Client: A tryptophan on the target, a very short patch repair endonuclease from Alphaproteobacteria, lies against two helices of my 66-residue minibinder. What surrounds it?

The target is: MTDIVDKQTRSRMMAGIKGKDTKPELVLRRALHARGFRYRLHSKNVPGRPDLVFPKHHAIVFVHGCFWHRHEGCRYTTTPSTRSEFWQAKFDANVIRDAAIRDQLIETGWRVATVWECSLRKTDQLAATVEVLAAWLLSDSRQLEIGEKDIKHSE

The starting binder is: PNWSEEDRLLLALFRENYDGAEGEEMFRVIRDFFRDDPPSELFEVVKEMAATPEGRRELRQIARAQ

Here is the predicted structure of the unmutated complex.
């Protein structure tokens, strides 16, 4: 049991995670940076430790995994049958926490976008999401929510 | 870095039940979730899920949904 994964193998995996993690958030923020947008990561000065803070646009962008943050009506928002009471309690806490943080940010004057990871899975989806998000950043609109269903209509 | 025995077991289970990159991604997702909660409860749930074919299918589904 204790020797299933040796120390050398674990160390290599951790190094790979650190140097190679291609999170949907990373791909999104790189595309925005390439378009001239500038952001701060995980600012301690902002409630909820948002994924991206764009001070110039007074905007905050959350990138939410659909499973963990419970994207309503989404095919990726599955519920495990094993230990379902544990999972449901965890999901409920996340939903309540996300809503409270979003409301607090809006009340203090921030513009808030939520990008569901289902809108970032394919290259054409990512490109469309970047277009919508870039346009929103340049607008006066206070809120945005993008899932895979929203980008097929082009905003 | 000081990996816990729980981390080693979790990683080994993911490698045995998922292809390379998916297993590593699932481990990162679960580890990041531990940031705000005691690791033992989530780890115990993941171990229980990994012990059965149905639970392993659910873990793979979670990893792919990420």
């Amino acid at each position: 049991m204790t020797d299933i994964v040796d120390k050398q193998t674990r160390s290599r995996m951790m190094a790979g995670i650190k140097g190679k993690d291609t999170k949907p958030e990373l791909v999104l923020r790189r595309a925005l940076h390439a378009r001239g947008f500038r952001y701060r990561l995980h600012s301690k000065n902002v409630p909820g430790r948002p994924d991206l803070v764009f001070p110039k646009h007074h905007a905050i962008v959350f990138v939410h995994g659909c499973f963990w943050h419970r994207h309503e009506g989404c095919r990726y928002t599955t519920t495990p049958s094993t230990r379902s009471e544990f999972w449901q309690a965890k999901f409920d806490a996340n939903v309540i926490r996300d809503a409270a943080i979003r409301d607090q940010l809006i009340e203090t004057g921030w513009r808030v976008a939520t990008v569901w990871e289902c809108s970032l899975r394919k290259t054409d989806q990512l490109a469309a999401t970047v277009e919508v998000l870039a346009a929103w950043l340049l607008s006066d609109s206070r809120q945005l929510e993008i899932g895979e269903k929203d980008i097929k209509h082009s905003e | 870095p000081n990996w816990s025995e729980e981390d080693r077991l979790l990683l080994a289970l993911f490698r045995e039940n998922y292809d390379g990159a998916e297993g590593e991604e699932m481990f990162r997702v679960i580890r990041d979730f531990f940031r705000d909660d005691p690791p033992s409860e989530l780890f115990e749930v993941v171990k229980e899920m990994a012990a059965t074919p149905e639970g392993r299918r659910e873990l793979r589904q979670i990893a792919r949904a990420q």

Consultant: That is target W87, part of an aromatic patch with F67, W68 and F86. Binder F33, L42, V45, M49 and I62 cover the patch, while binder E58 hydrogen-bonds to target S81 and T82. Binder D36, D37 and E48 form salt bridges with target R49, K90 and R83, respectively. Every structure and verdict on binding here comes from computation, not measurement.

Client: The first trial is E24D, in the binder's second helix. What happens?

Consultant: Predicted binding is about the same, so the starting design stays. The pose shifts, but neither the longer acid nor the shorter one keeps a steady contact with the target.

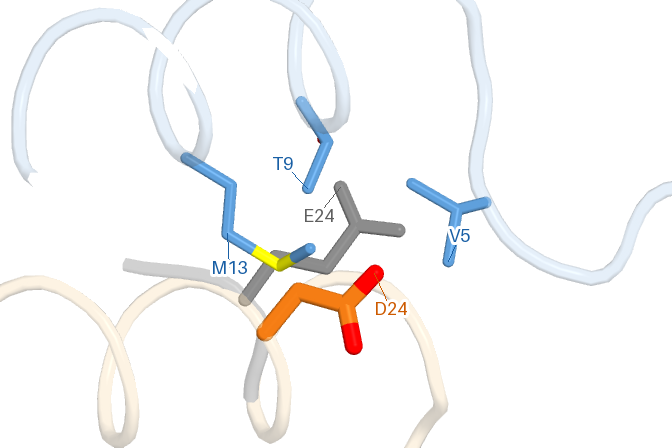
E24D, with the old side chain in gray, the new one in orange, and target V5, T9 and M13 in blue. Each close-up shows one of several predicted models, with close polar atoms joined by dashes; the text follows the consensus of the predictions, so the two can differ.

Client: What about R35V, in the loop after that helix?

Consultant: The calculation favors it, making this the best design so far. Binder R35 sits close to target R49, positive beside positive, whereas valine has no lasting target contact. The gain probably comes from removing repulsion.

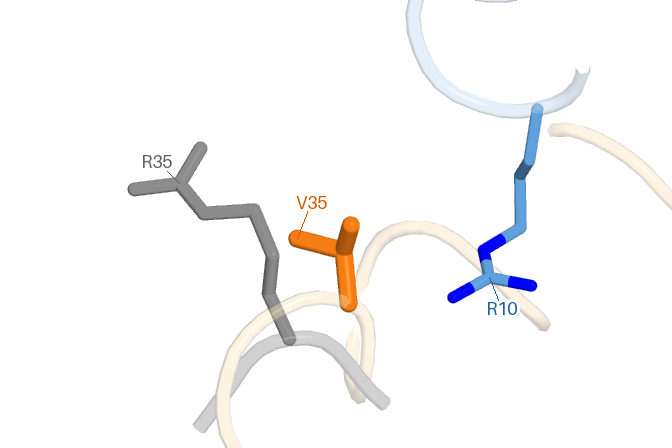
R35V, shown with target R10.

Client: With V35 in place, how does R31S in helix 2 fare?

Consultant: Computed binding goes down, and R31 stays. Neither residue holds on to the target, yet the binder takes a different pose. The contacts don't explain why.

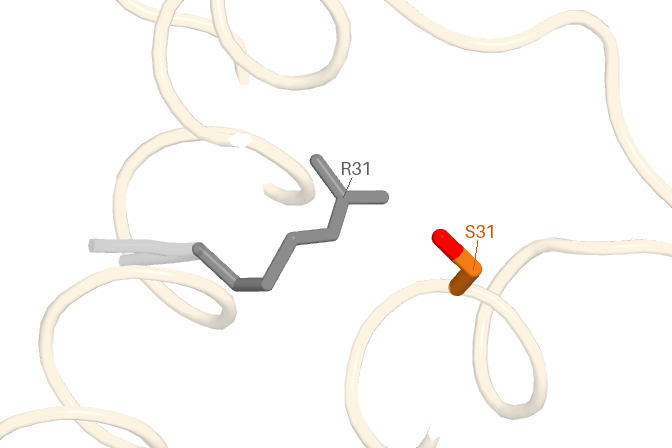
R31S, with no target residue near enough to draw.

Client: And E41D in helix 3 together with E58L in helix 4?

Consultant: The pair is strongly disfavored and is dropped. Binder E41 lies against target F86 and forms a salt bridge with R83, while binder E58 rests on target P80 and S81 and hydrogen-bonds to S81 and T82, backbone included. The variant cannot be placed reliably. Leucine's side chain cannot make those hydrogen bonds and aspartate has less reach, so either mutation could be responsible.

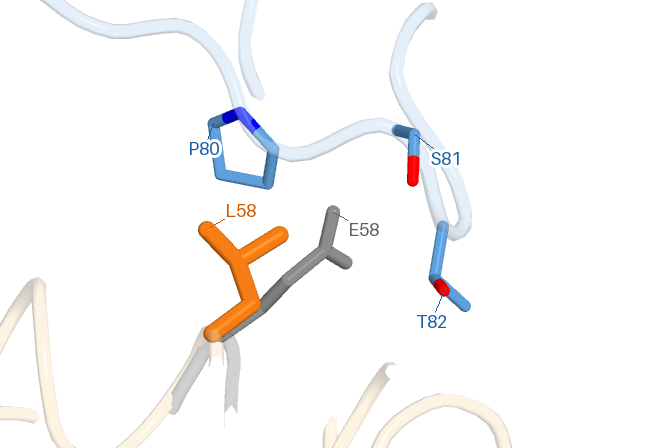
E58L, shown with target P80, S81 and T82.

Client: What comes of D7R in helix 1 with V35Y in the loop?

Consultant: That makes a poorer predicted binder, so neither is kept. Neither position has a steady target contact before or after, but the pose shifts and binder F34 comes away from target F86 and W87. That lost packing may be the cost, though it can't be assigned to one mutation.

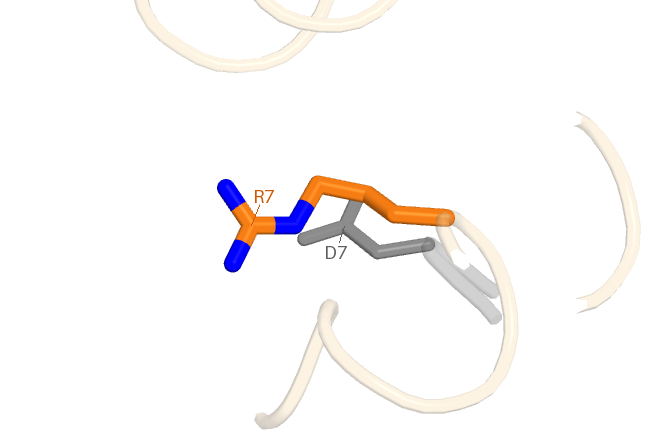
D7R, with no target residue within drawing range.

Client: How about D32R, in helix 2?

Consultant: It is expected to hurt, and D32 remains. Arginine makes a salt bridge with target E117 where aspartate has no stable partner, and binder L42 reaches target W87. However, binder F34 loses target F86, W87 and K90 as the pose moves, which seems to outweigh the additions.

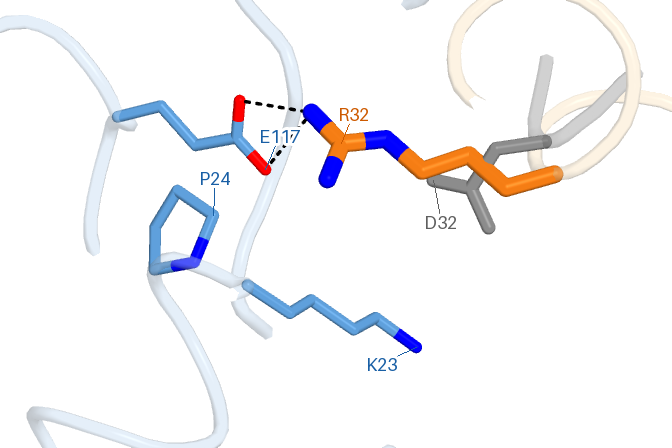
D32R, shown with target K23, P24 and E117.

Client: And its neighbor, F33I?

Consultant: Computed binding falls sharply, so it is set aside. Phenylalanine lies against target F67 and W68, while isoleucine keeps only W68. Binder F34 again loses target F86, W87 and K90. A branched side chain in place of the flat ring may seat this whole stretch less well.

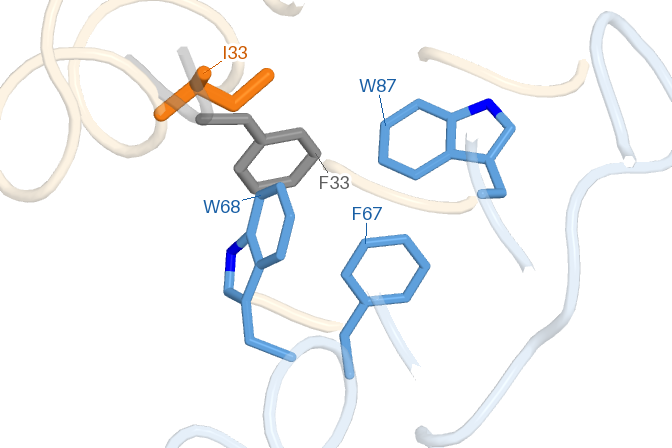
F33I, shown with target F67, W68 and W87.

Client: What does F27D do, earlier in the same helix?

Consultant: The calculation disfavors it, and F27 stays. Neither residue engages the target steadily, but the pose is different. Replacing a hydrophobic ring with a charge might disturb the binder's own packing, though the interface contacts offer no explanation.

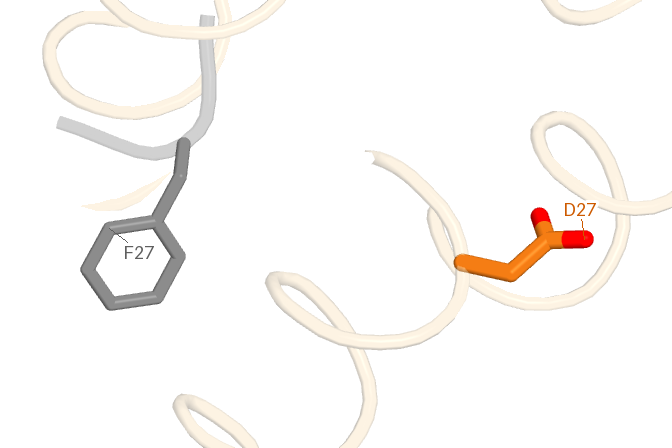
F27D, with no target residue close enough to show.

Client: Next is F33H with F34L, where helix 2 meets the loop.

Consultant: Computed binding goes up, and both join the best design so far. Binder H33 gives up target F67 but stays against W68 and hydrogen-bonds to it. Binder L34 covers target W68, F86, W87 and K90, as phenylalanine does. In the shifted pose, target K90 also gains packing from binder D37 and a salt bridge from binder E41. A polar ring beside a smaller hydrophobic residue appears to suit the patch, but their contributions can't be separated.

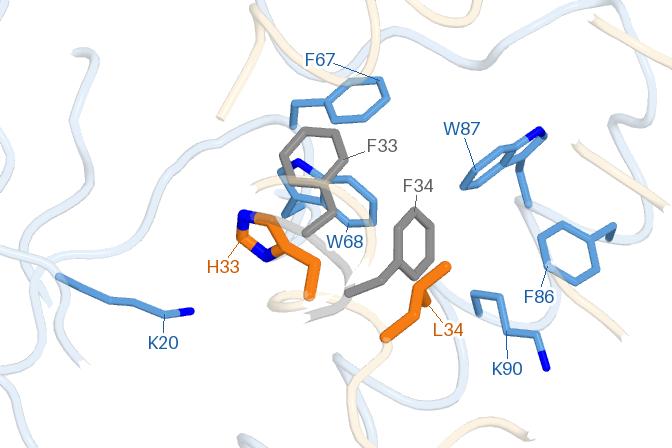
F33H and F34L, shown with target K20, F67, W68, F86, W87 and K90.

Client: From there, what about W3Y, near the binder's start, with H33Q?

Consultant: The prediction hardly moves, so neither is adopted. Binder W3 rests on target M14, while Y3 only grazes target M13. Binder Q33 still lies against target W68, without the hydrogen bond. That bond may be dispensable, unless the mutations offset each other.

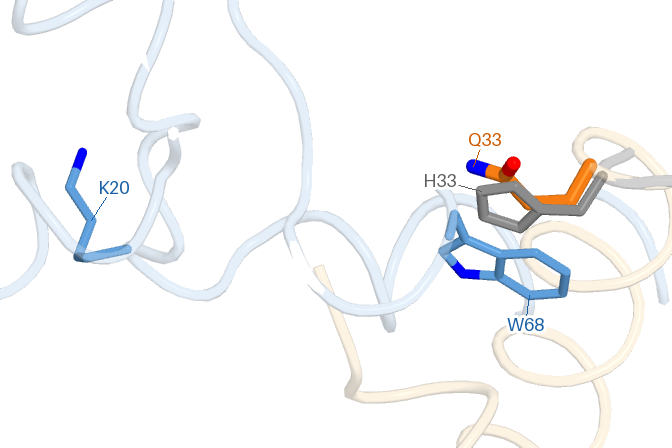
H33Q, shown with target K20 and W68.

Client: How does G55A in helix 4 turn out?

Consultant: It is a far poorer predicted binder, and glycine stays. G55 just brushes target T82, and with alanine no dependable pose emerges. Perhaps there is no room for even a methyl group beside that target loop.

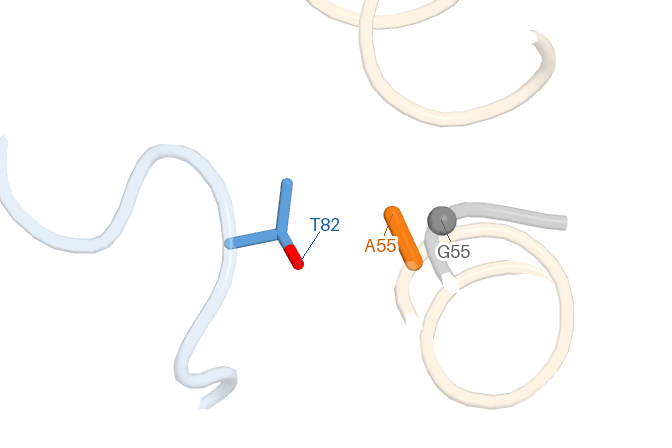
G55A, shown with target T82.

Client: And A65I, in the binder's tail?

Consultant: It is expected to hurt badly and is not kept. Alanine sits against target F67. Isoleucine instead meets target Y76 and T78, with a backbone hydrogen bond to target R121. Binder L42 gains target W87, but binder L34 loses target W68, F86 and K90, suggesting that accommodating the bulk pulls the binder off the aromatic patch.

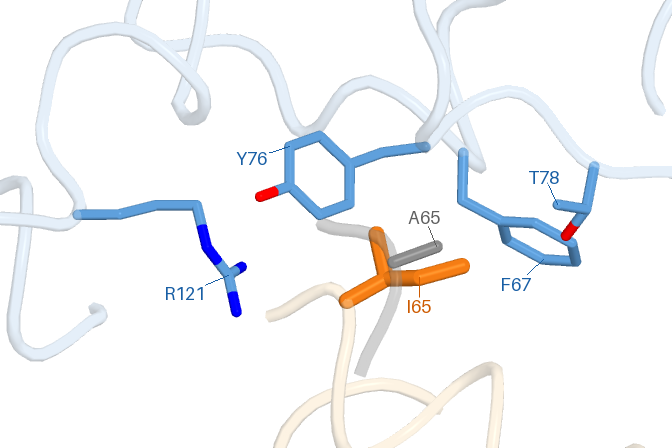
A65I, shown with target F67, Y76, T78 and R121.

Client: Back in helix 2, what does V29S do?

Consultant: It is favored by the calculation and carried forward. Neither valine nor serine has a persistent target contact in this comparison, so the contacts leave the gain unexplained.

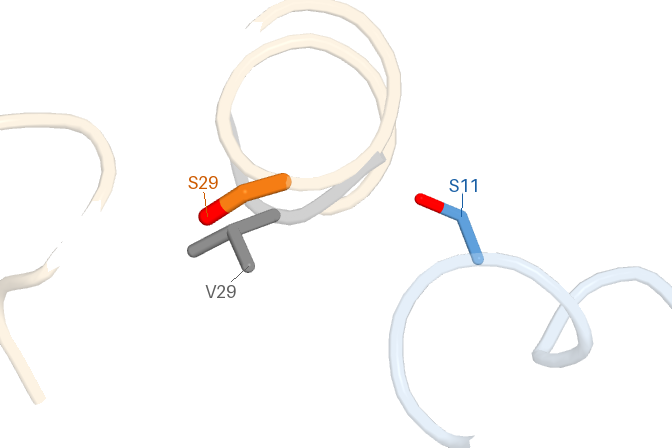
V29S, shown with target S11.

Client: What about D37T in the loop, plus Q66Y at the binder's tip?

Consultant: Together they make a better predicted binder, now the best design so far. T37 trades aspartate's salt bridge with target K90 for a hydrogen bond, stays against K90 and adds target F86. Binder Q66 touches target E117 and pairs backbone to backbone with W68. Tyrosine keeps both, extends the backbone bonding to target C66 and F67, and nestles against K18, K23 and P24.

Binder H33 loses its hydrogen bond to target W68, and binder E41 its salt bridge to target K90. A better anchored tail plausibly compensates, but neither mutation is tested alone.

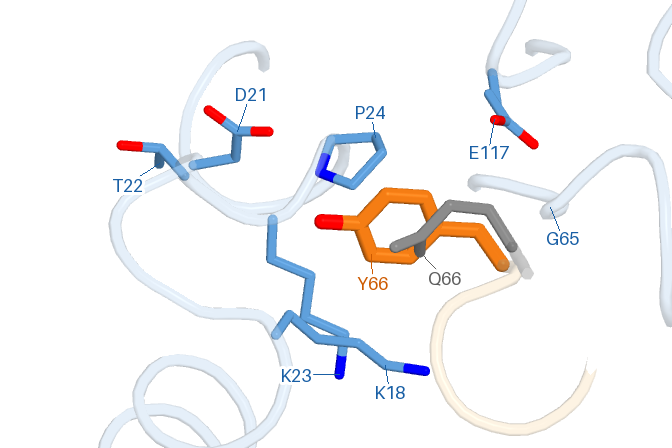
Q66Y, shown with target K18, D21, T22, K23, P24, G65 and E117.

Client: On that design, how does R28F in helix 2 do?

Consultant: Computed binding is essentially level, so R28 remains. Arginine has no steady partner, whereas phenylalanine lies against target V5, R10 and M13. Binder E24 also reaches target M13, and binder E25 meets target G16 and I17. Extra contact with this early stretch of the target apparently adds little.

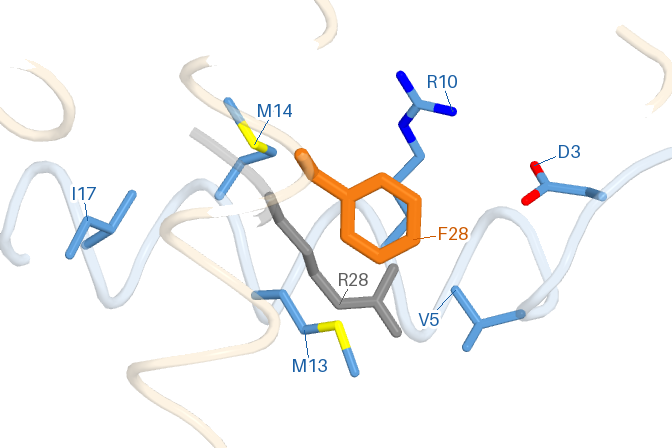
R28F, shown with target D3, V5, R10, M13, M14 and I17.

Client: And R64W, at the end of helix 4?

Consultant: The calculation has no clear preference, and R64 stays. Arginine skims target K18, while tryptophan rests on target G19. The hydrogen bond from binder H33 to target W68 returns, again with no evident effect on the outcome.

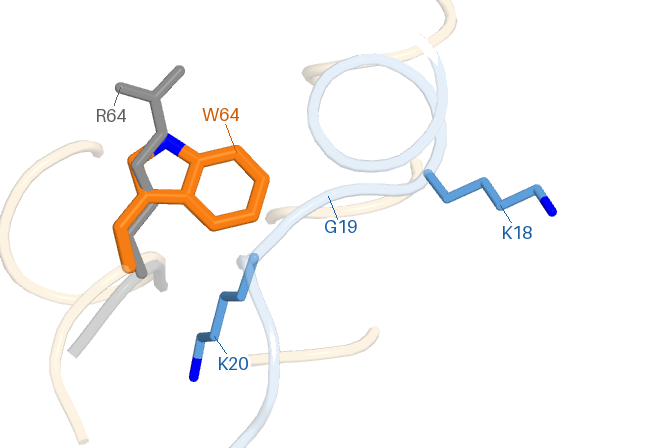
R64W, shown with target K18, G19 and K20.

Client: What happens with I30M in helix 2 and E58V in helix 4?

Consultant: Computed binding drops steeply, and both are discarded. Binder I30 has only a glancing contact with target W87, while binder E58 hydrogen-bonds to target S81 and T82. The variant has no trustworthy pose. Both trials that make position 58 hydrophobic end this way, which points to the glutamate, although each includes a second mutation.

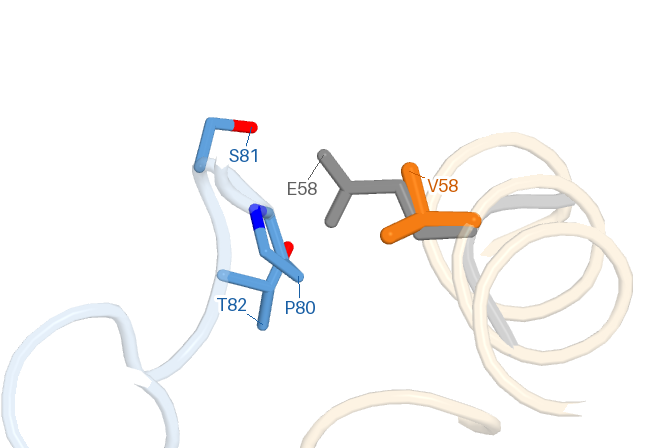
E58V, shown with target P80, S81 and T82.

Client: How about L34N in the loop with V45M in helix 3?

Consultant: The calculation heavily disfavors them, so neither is retained. Binder N34 touches and hydrogen-bonds to target K90 but gives up leucine's contacts with W68, F86 and W87. Binder M45 keeps valine's contacts with target R83 and F86 and adds W87. Elsewhere, binder T37, L42 and Y66 lose packing against target K90, F86 and P24, respectively. A polar amide facing the aromatic patch is a likely cause, though methionine's bulk may contribute.

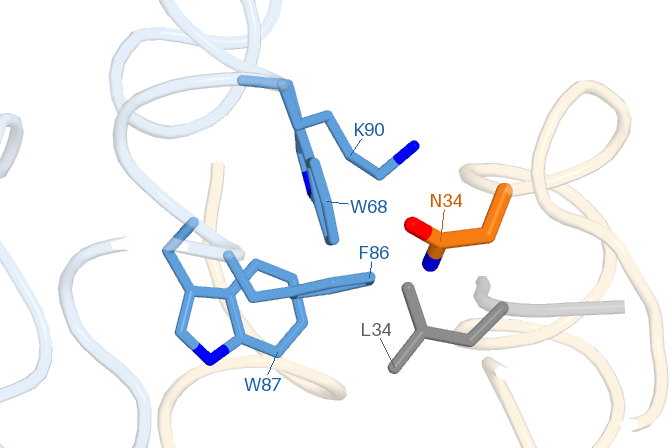
L34N, shown with target W68, F86, W87 and K90.

Client: And A63D, in helix 4?

Consultant: It is expected to hurt a great deal, and alanine stays. The backbone hydrogen bond between binder A63 and target K18 disappears, and aspartate scarcely reaches target K20. Binder H33 regains its bond to target W68, but binder L42 leaves target F86, binder I62 leaves target P80, and binder Y66 loses its backbone bond to target F67. Despite the nearby lysines, an acid here seems to unseat the binder.

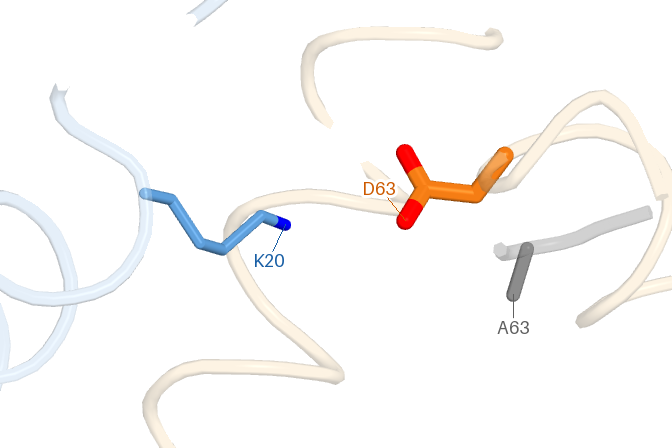
A63D, shown with target K20.

Client: Which design comes out best overall?

Consultant: The one carrying V29S, F33H, F34L, R35V, D37T and Q66Y. It is a far better predicted binder than the start, with a confidently modelled interface in which binder S29 also hydrogen-bonds to target K18.

Its sequence is: PNWSEEDRLLLALFRENYDGAEGEEMFRSIRDHLVDTPPSELFEVVKEMAATPEGRRELRQIARAY

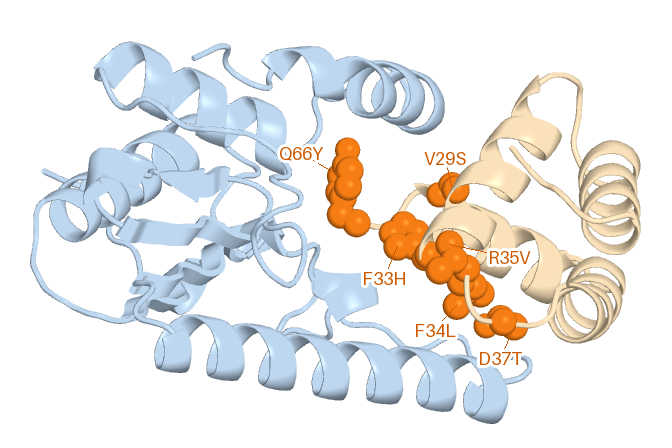
The final complex, with the target pale blue, the binder pale orange and side chains that differ from the start as orange spheres.

Client: So what does this target want from a binder?

Consultant: The predictions favor hydrophobic cover over target F67, W68, F86 and W87, supplied by binder L34, L42, V45, M49 and I62. Beside L34, histidine or glutamine at binder position 33 suits target W68. Around that core they favor polar partners: binder E58 for target S81 and T82, binder E48 for target R83, and binder T37 for target K90. Binder Y66, favored together with T37, adds packing and backbone pairing along target C66 to W68.

They also favor keeping binder G55, A63 and A65 small, and avoiding a positive charge at position 35 near target R49 or an isoleucine at 33. The paired mutations suggest avoiding a polar residue at 34 or a hydrophobic one at 58. New contacts at the rim are not expected to help when they draw binder position 34 away from the aromatic patch.